Designing a nanobody against uracil phosphoribosyltransferase

The target is uracil phosphoribosyltransferase, an enzyme of pyrimidine salvage. Its sequence is: MELHVLNHPLVEHKLTVLRDKNTPSSIFRELVSELVMLEAYEATRNLSVVAAPIETPVAPMTGKKLAEPRPIIVPVLRAGLGMLDGMTRLMPTAEVGFLGMKRDEEHPTQQVTYANRLPEDLSGRQCFLIDPMLATGGTLVAATHYLAERGAKDVTAINIIAAPEGIKYVEEHIDPSIEFKVVVCAVDEKLNDKCYIVPGLGDAGDRLYGVID

The binder is a nanobody that starts as: QVQLQESGGGLVQAGGSLRLSCAASEHTVVLLIMGWFRQAPGKEREFVAAIDLVEEETYYADSVKGRFTISRDNAKRTQYLQMSSLKPEDTAVYYCAASKTYRKRWKPDDYNYWGQGTQVTVSS

Predicted complex (target, then binder):
Amino acid sequence: MELHVLNHPLVEHKLTVLRDKNTPSSIFRELVSELVMLEAYEATRNLSVVAAPIETPVAPMTGKKLAEPRPIIVPVLRAGLGMLDGMTRLMPTAEVGFLGMKRDEEHPTQQVTYANRLPEDLSGRQCFLIDPMLATGGTLVAATHYLAERGAKDVTAINIIAAPEGIKYVEEHIDPSIEFKVVVCAVDEKLNDKCYIVPGLGDAGDRLYGVID
Amino acid sequence: QVQLQESGGGLVQAGGSLRLSCAASEHTVVLLIMGWFRQAPGKEREFVAAIDLVEEETYYADSVKGRFTISRDNAKRTQYLQMSSLKPEDTAVYYCAASKTYRKRWKPDDYNYWGQGTQVTVSS
């Protein structure tokens, strides 16, 4: 597993404003989009390109364009939806599929991962899981293995902040046959007794879409 | 960037049916909610119906529940509003709307993109 923590003054500044309890949800959403674009820039260094002949207004040249097959962006519902705009600004041709959690109707105390608009075959695709928080790591492991069941072998998680407990859990439980990376803006101190990241930023879903609206 | 175009409006007798269509231009924005609003003369724009494109759920204003059905063809980037049992009170300009923000408040302020509207007139 690779862990990439961004180290940049603009990331530190934007994250500070994002964490501030007084930041309204509209600004929160804008900052999430901006931070995700910066994370995606770091996360996409190994995307494949092919030669692409073009003409500028001045001259012909051979440039580079993203190779097929297209990468896939996979928000984890619901909070991951807030990160989607930033991802698609950088990769407008990427495919998008959604993952969520629901109760198992045959085992009501258990949860199952479900998908909407996700291709059945992910072989050879670069997959980008997006979720604002890497707290306990359970959701990220379940989501990654769900993608692997569809043939994915190259999975990059993009989170805004992470707890050390979640990083450790993911490192211990992700199938080692998966090429797995995590990109974050910060690793915070710990999880508290309610599994919130400390100092954190609160509940990302609430801050994106919640009561302040 | 996203352009929405409504069609299918017109004149219909009370009790009749119409099907409105809303086509979206080719775009790079991932739309999360699509909806219909309407505006009668001298009134504010009001919610009619919405479809959640993430969970694939539909929502309706009480005044149209059971009479109107929203649906979507993702391949064609087109949504539809099937209107049945039409009443004179349904007379309005109908607007297609879309949002890249996942908020289920059913308010015009939450929608980023709007069509130009199509007139529906229900005669008594």

The site on the target combines hydrophobic residues, including L77, L81, L84 and F98, with charged ones such as R29, R78 and D85. Every structure and outcome here comes from computation, and none from an experiment. Mutations are always in the binder, and numbering runs sequentially along each chain. The starting design is the first running best.

1. T101F+Y102W: good idea or bad idea for binding? Bad idea; predicted binding drops. In the binder's CDR3, T101 only grazes target R29 and Y209, while Y102 rests against target R78 and L81. The enlarged pair yields no reliable pose, so neither mutation can be singled out, and both are dropped.

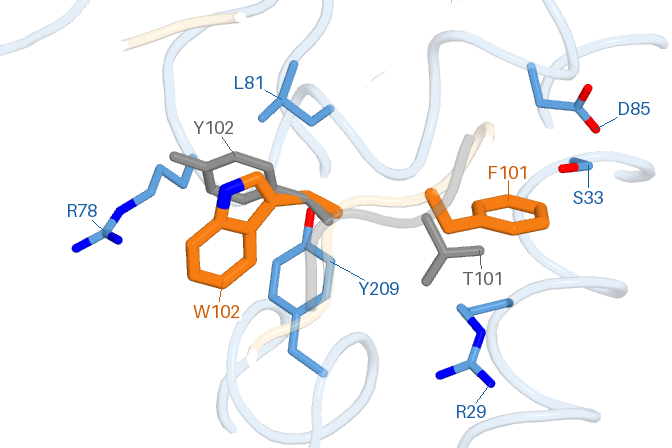
T101F+Y102W near target R29, R78, L81 and Y209, with old side chains in gray, new ones in orange and target residues in blue. Each close-up shows one of several predicted models, with close polar atoms joined by dashes; the discussion ignores those that don't recur across predictions.

2. True or false: L32I+R105N would boost affinity. False; predicted affinity falls sharply. Binder L32 in CDR1 lies against target L81, and binder R105 in CDR3 just brushes target D213. With the leucine reshaped and the charge removed, the complex cannot be modelled with confidence, leaving the cause unclear. The starting design stays.

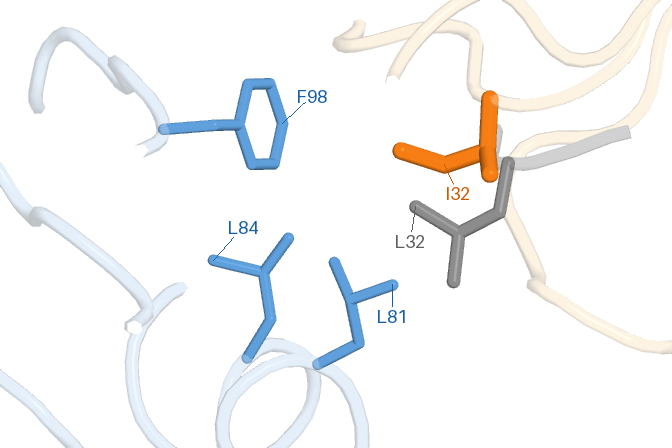
L32I beside target L81, L84 and F98.

3. Say whether V30Y+T58K+R105N raises binding. It does, in the prediction. In CDR1, tyrosine keeps the valine's contacts with target L84 and T88 and also reaches V96 and F98. Binder position 58 in CDR2 has no lasting contact before or after, and N105 gives up the arginine's faint touch on target D213. Wider hydrophobic coverage is a plausible explanation, though the tyrosine is not tested alone. All three mutations enter the running best.

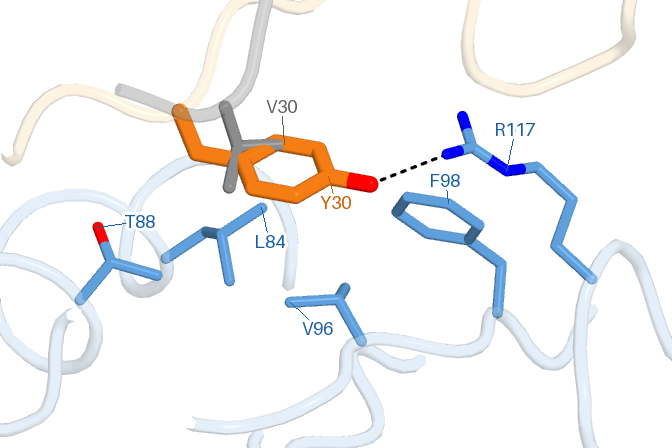
V30Y among target L84, T88, V96 and F98.

4. Would you expect L32I+Y102W+K107R to loosen the binder's hold? Yes, the modelled hold loosens greatly. Binder L32 and Y102 both touch target L81, with Y102 also meeting R78 and Y209, while binder K107 in CDR3 has no steady partner. Reshaping two neighbors of the same leucine may disturb the fit, but there is no trustworthy pose to check. None is kept.

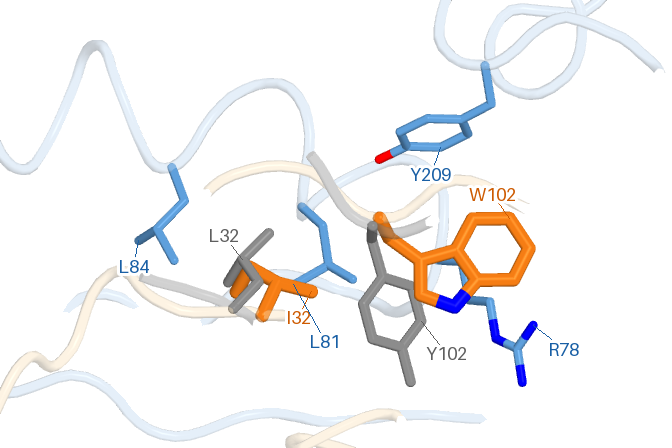
L32I+Y102W around target R78, L81, L84 and Y209.

5. Can T101F+R103V be regarded as beneficial for engaging the target? Yes, it is predicted to be beneficial. Binder T101 lies against target R29 and Y209, whereas phenylalanine spreads across R29, E30 and D85. Binder position 103 moves from target Y209 to R29 as it becomes valine. CDR2 adjusts too: V54 gains a backbone hydrogen bond to target R117, and E55 trades its hydrogen bond to target N116 for contact with L77 and a salt bridge to R78. A broad ring and less positive charge near target R29 may both help. The pair is carried forward.

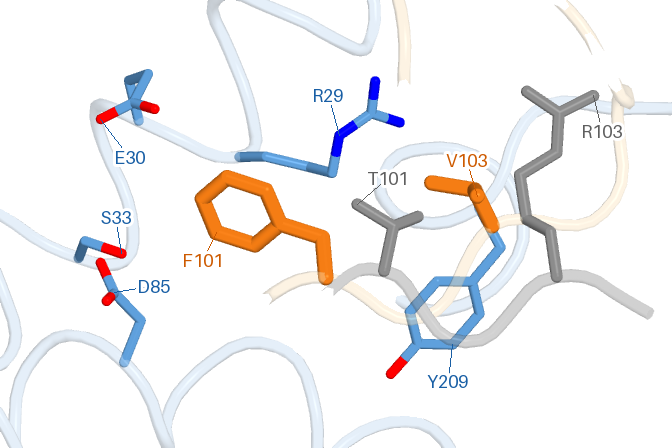
T101F+R103V near target R29, E30, D85 and Y209.

6. Is E57V+Y102T harmful or helpful to the complex? Very harmful, by prediction. Valine removes the salt bridge from binder E57 in CDR2 to target R78. Threonine loses binder Y102's hydrogen bond and packing with that same arginine, and scarcely reaches target L81 and Y209. Binder V54, E55 and F101 also shed contacts. Withdrawing two partners from target R78 probably contributes, and the running best stands.

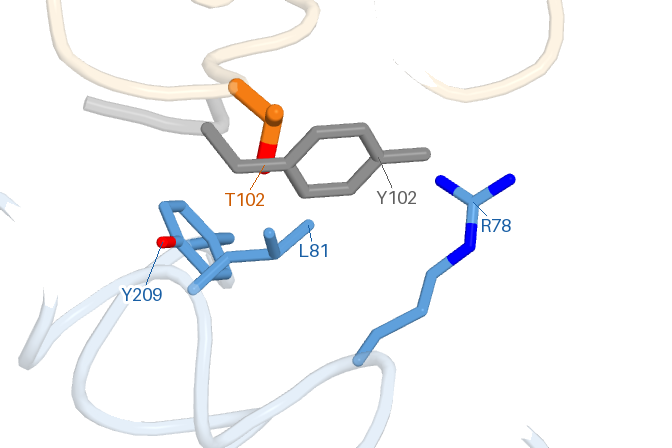
Y102T facing target R78, L81 and Y209.

7. Y102W alone: good idea or bad idea? Neither, really; predicted binding holds about steady. Tryptophan covers target R78, L81 and Y209 as tyrosine does, but without the hydrogen bond to R78. Elsewhere, binder K100 gains a salt bridge to target E30, binder F101 leaves target D85, and binder R72 comes near the like-charged target R117. A large ring seems to matter more here than the hydroxyl. Tyrosine is retained.

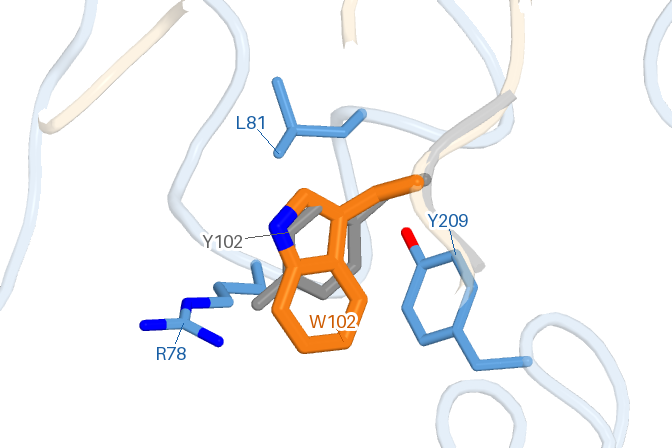
Y102W against target R78, L81 and Y209.

8. True or false: D52A+F101L+Y102D would boost affinity. False; computed affinity goes far down. Binder D52 in CDR2 only skims target R78, but F101 and Y102 together span target R29, E30, D85, R78, L81 and Y209. Losing both rings, and putting a charge near target L81, could explain why no dependable pose emerges. The set is discarded.

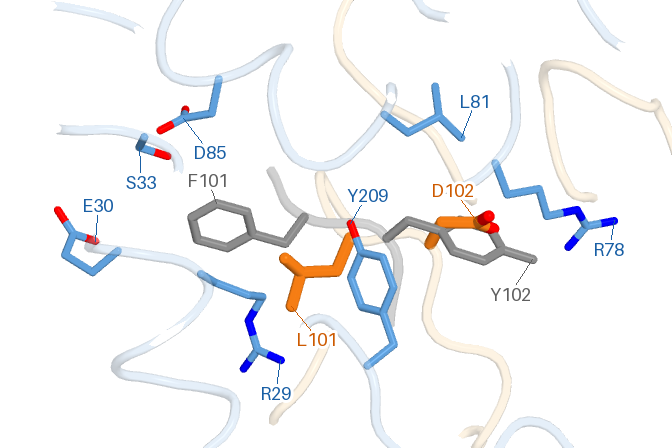
F101L+Y102D near target R29, E30, R78, L81, D85 and Y209.

9. Say whether L53M+E55R raises binding. It doesn't; it lowers predicted binding steeply. In CDR2, L53 bonds to target R117 through the backbone, which methionine could in principle preserve. Binder E55 touches target L77, hydrogen-bonds to Y114 and pairs with R78, so an arginine would face a like charge. That reversal is the likelier culprit, though it is not isolated and the variant has no convincing pose. Neither mutation is kept.

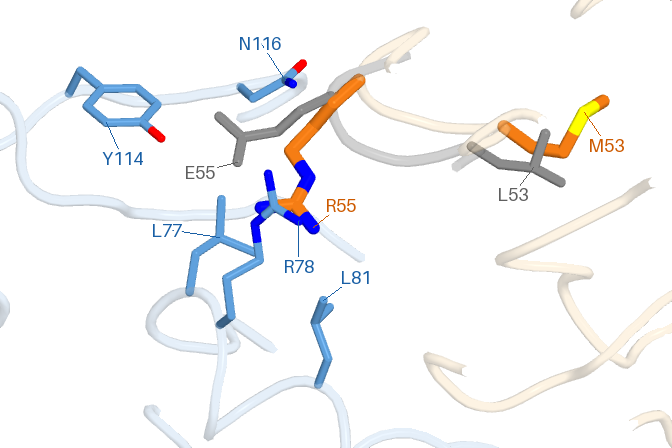
L53M+E55R laid onto the earlier design's pose, near target L77, R78, Y114 and N116.

10. Would you expect Y30W+L32R to loosen the hold? Yes, the predicted hold is much looser. Binder Y30 sits on target L84, V96 and F98, and binder L32 on target L81. Tryptophan adds bulk and arginine brings charge to this greasy surface. Either might be unwelcome, but the model finds no secure placement. The running best is unchanged.

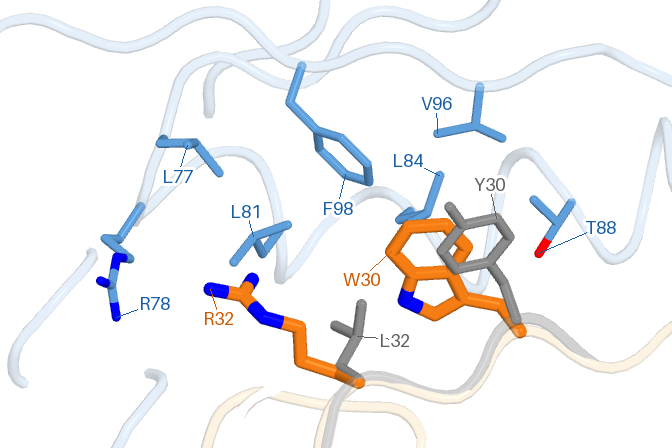
Y30W+L32R laid onto the earlier design's pose, near target L81, L84, V96 and F98.

11. Can Y30W+E55L+D110K be regarded as beneficial? No, it is predicted to be strongly detrimental, and the pose becomes uncertain. Besides enlarging the ring at binder position 30, it removes the acid that pairs E55 with target R78 and reverses the charge of D110 in CDR3, which pairs with target R29. Lost charge matching could be enough, so tryptophan's share is unknown. All three are dropped.

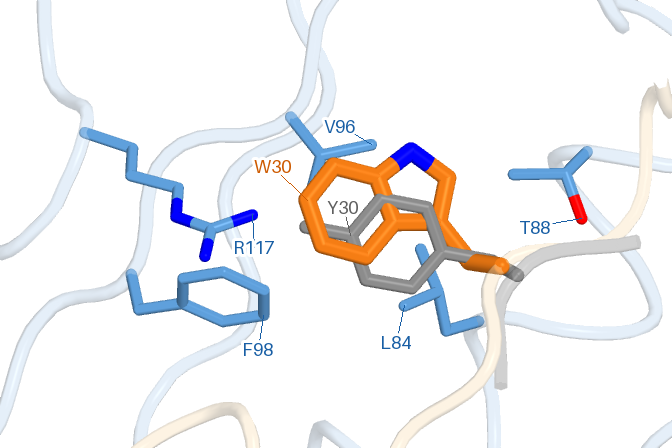
Y30W beside target L84, T88, V96 and F98.

12. Is L32Y+K104I harmful or helpful? Markedly harmful in the model, which settles on no clear pose. Binder K104 in CDR3 forms a backbone-to-backbone hydrogen bond with target Y209, and a beta-branched isoleucine might strain that geometry. Tyrosine might equally be too large where binder L32 meets target L81. The pair is set aside.

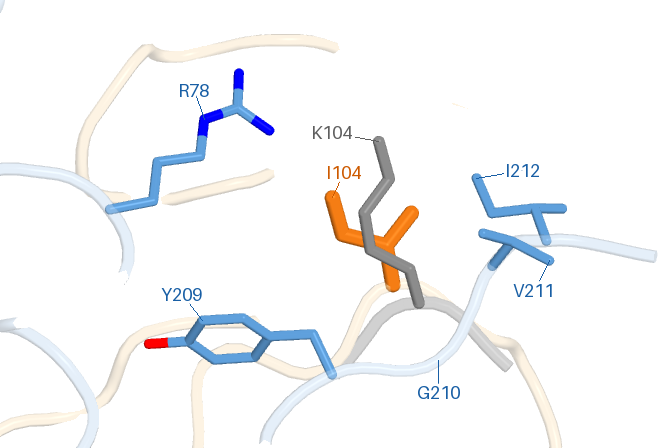
K104I near target R78, Y209 and G210.

13. F101R: good idea or bad idea? Bad idea; predicted binding plunges. Target E30 and D85 might look like partners for an arginine, yet it loses the phenylalanine's contacts with both and lies against target R29, positive beside positive. Binder V54 also loses its bond to target R117, and binder E55 its contacts with target L77 and R78. Repulsion and loss of the ring are likely causes. Phenylalanine stays.

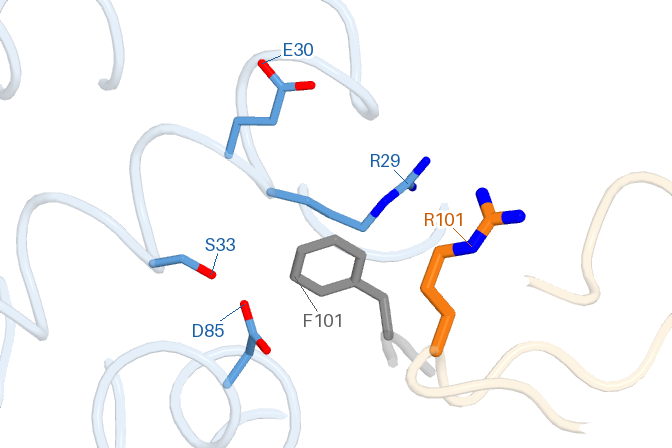
F101R among target R29, E30, S33 and D85.

14. True or false: K104L would boost affinity. False; predicted affinity stays roughly level. Leucine packs against target Y209 in place of the lysine's backbone hydrogen bond, while binder E57 loses its salt bridge to target R78 and binder F101 its contact with target D85. The new packing may offset those losses, and the lysine's charge appears dispensable. The running best keeps K104.

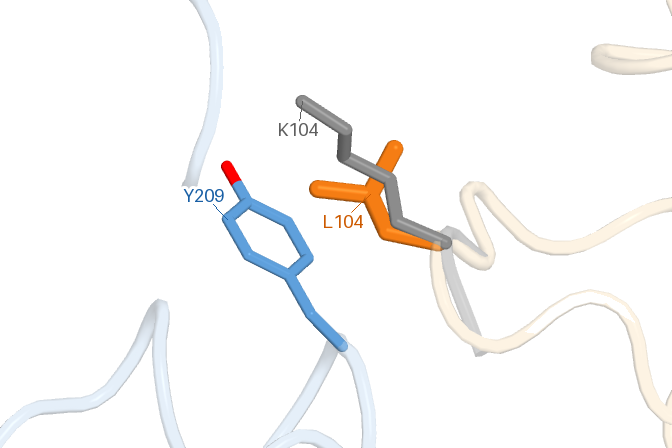
K104L next to target Y209.

15. Say whether L32I alone raises binding. It does, as modelled. Isoleucine contacts target L81 just as leucine does, so the local contact does not explain the gain. Farther away, binder K100 adds a salt bridge to target E30 and binder K104 packs against target Y209, suggesting slightly different seating. L32I also appears in the much weaker predictions of designs 2 and 4, so its effect seems to depend on the surrounding sequence. It joins the running best.

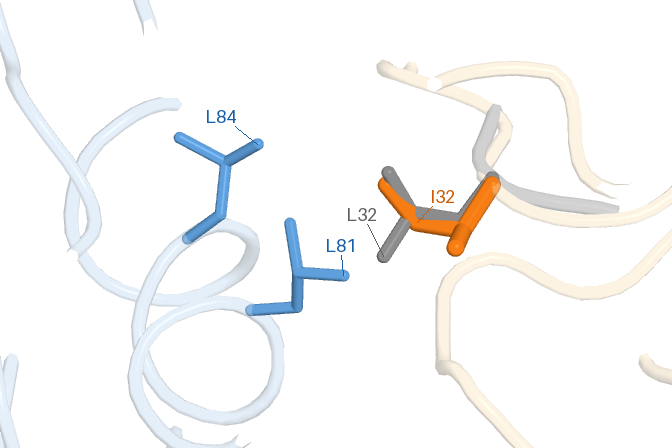
L32I beside target L81 and L84.

16. Would you expect F101N to loosen the hold? Yes, the computed hold loosens drastically, and no credible pose remains. A small polar amide probably cannot replace the ring's coverage of target R29, E30 and D85. Threonine serves here in earlier designs, but in this setting every replacement tried for phenylalanine comes with a large predicted loss. The mutation is dropped.

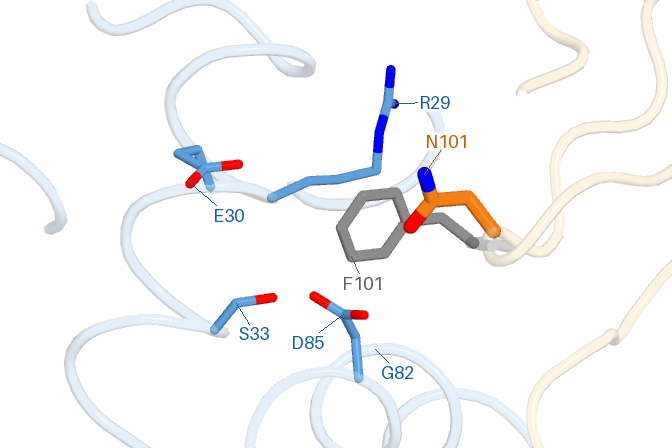
F101N near target R29, E30, G82 and D85.

The overall best is design 15, carrying V30Y+L32I+T58K+T101F+R103V+R105N. Its interface is modelled with confidence, and it is predicted to bind far better than the start. Its sequence is: QVQLQESGGGLVQAGGSLRLSCAASEHTVYLIIMGWFRQAPGKEREFVAAIDLVEEEKYYADSVKGRFTISRDNAKRTQYLQMSSLKPEDTAVYYCAASKFYVKNWKPDDYNYWGQGTQVTVSS

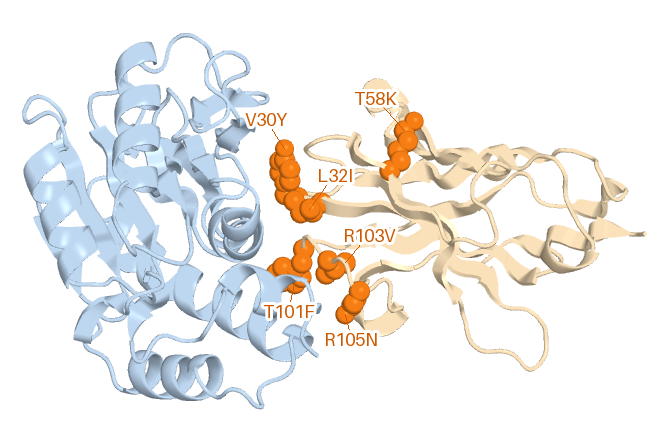
The whole final complex, with the target in pale blue, the binder in pale orange and side chains that differ from the start as orange spheres.

For this target, the predictions favor hydrophobic coverage supported by well-placed charges. In CDR1, they favor tyrosine at 30 over target L84, V96 and F98, and isoleucine at 32 against target L81. In CDR2, V54 covers target L77, L81 and F98, the backbones of L53 and V54 bond to target R117, and acidic D52, E55 and E57 pair with target R78. In CDR3, they favor phenylalanine at 101 and a large aromatic at 102, with V103 and acidic D110 meeting target R29, K100 pairing with target E30 and D85, and lysine or leucine at 104 beside target Y209.

The predictions argue against arginine or asparagine in place of binder F101. Less certainly, since these changes come only in combinations, they disfavor small residues at binder position 102, bulky or charged ones at 32, tryptophan at 30, and removing or reversing the acids that face target R29 and R78.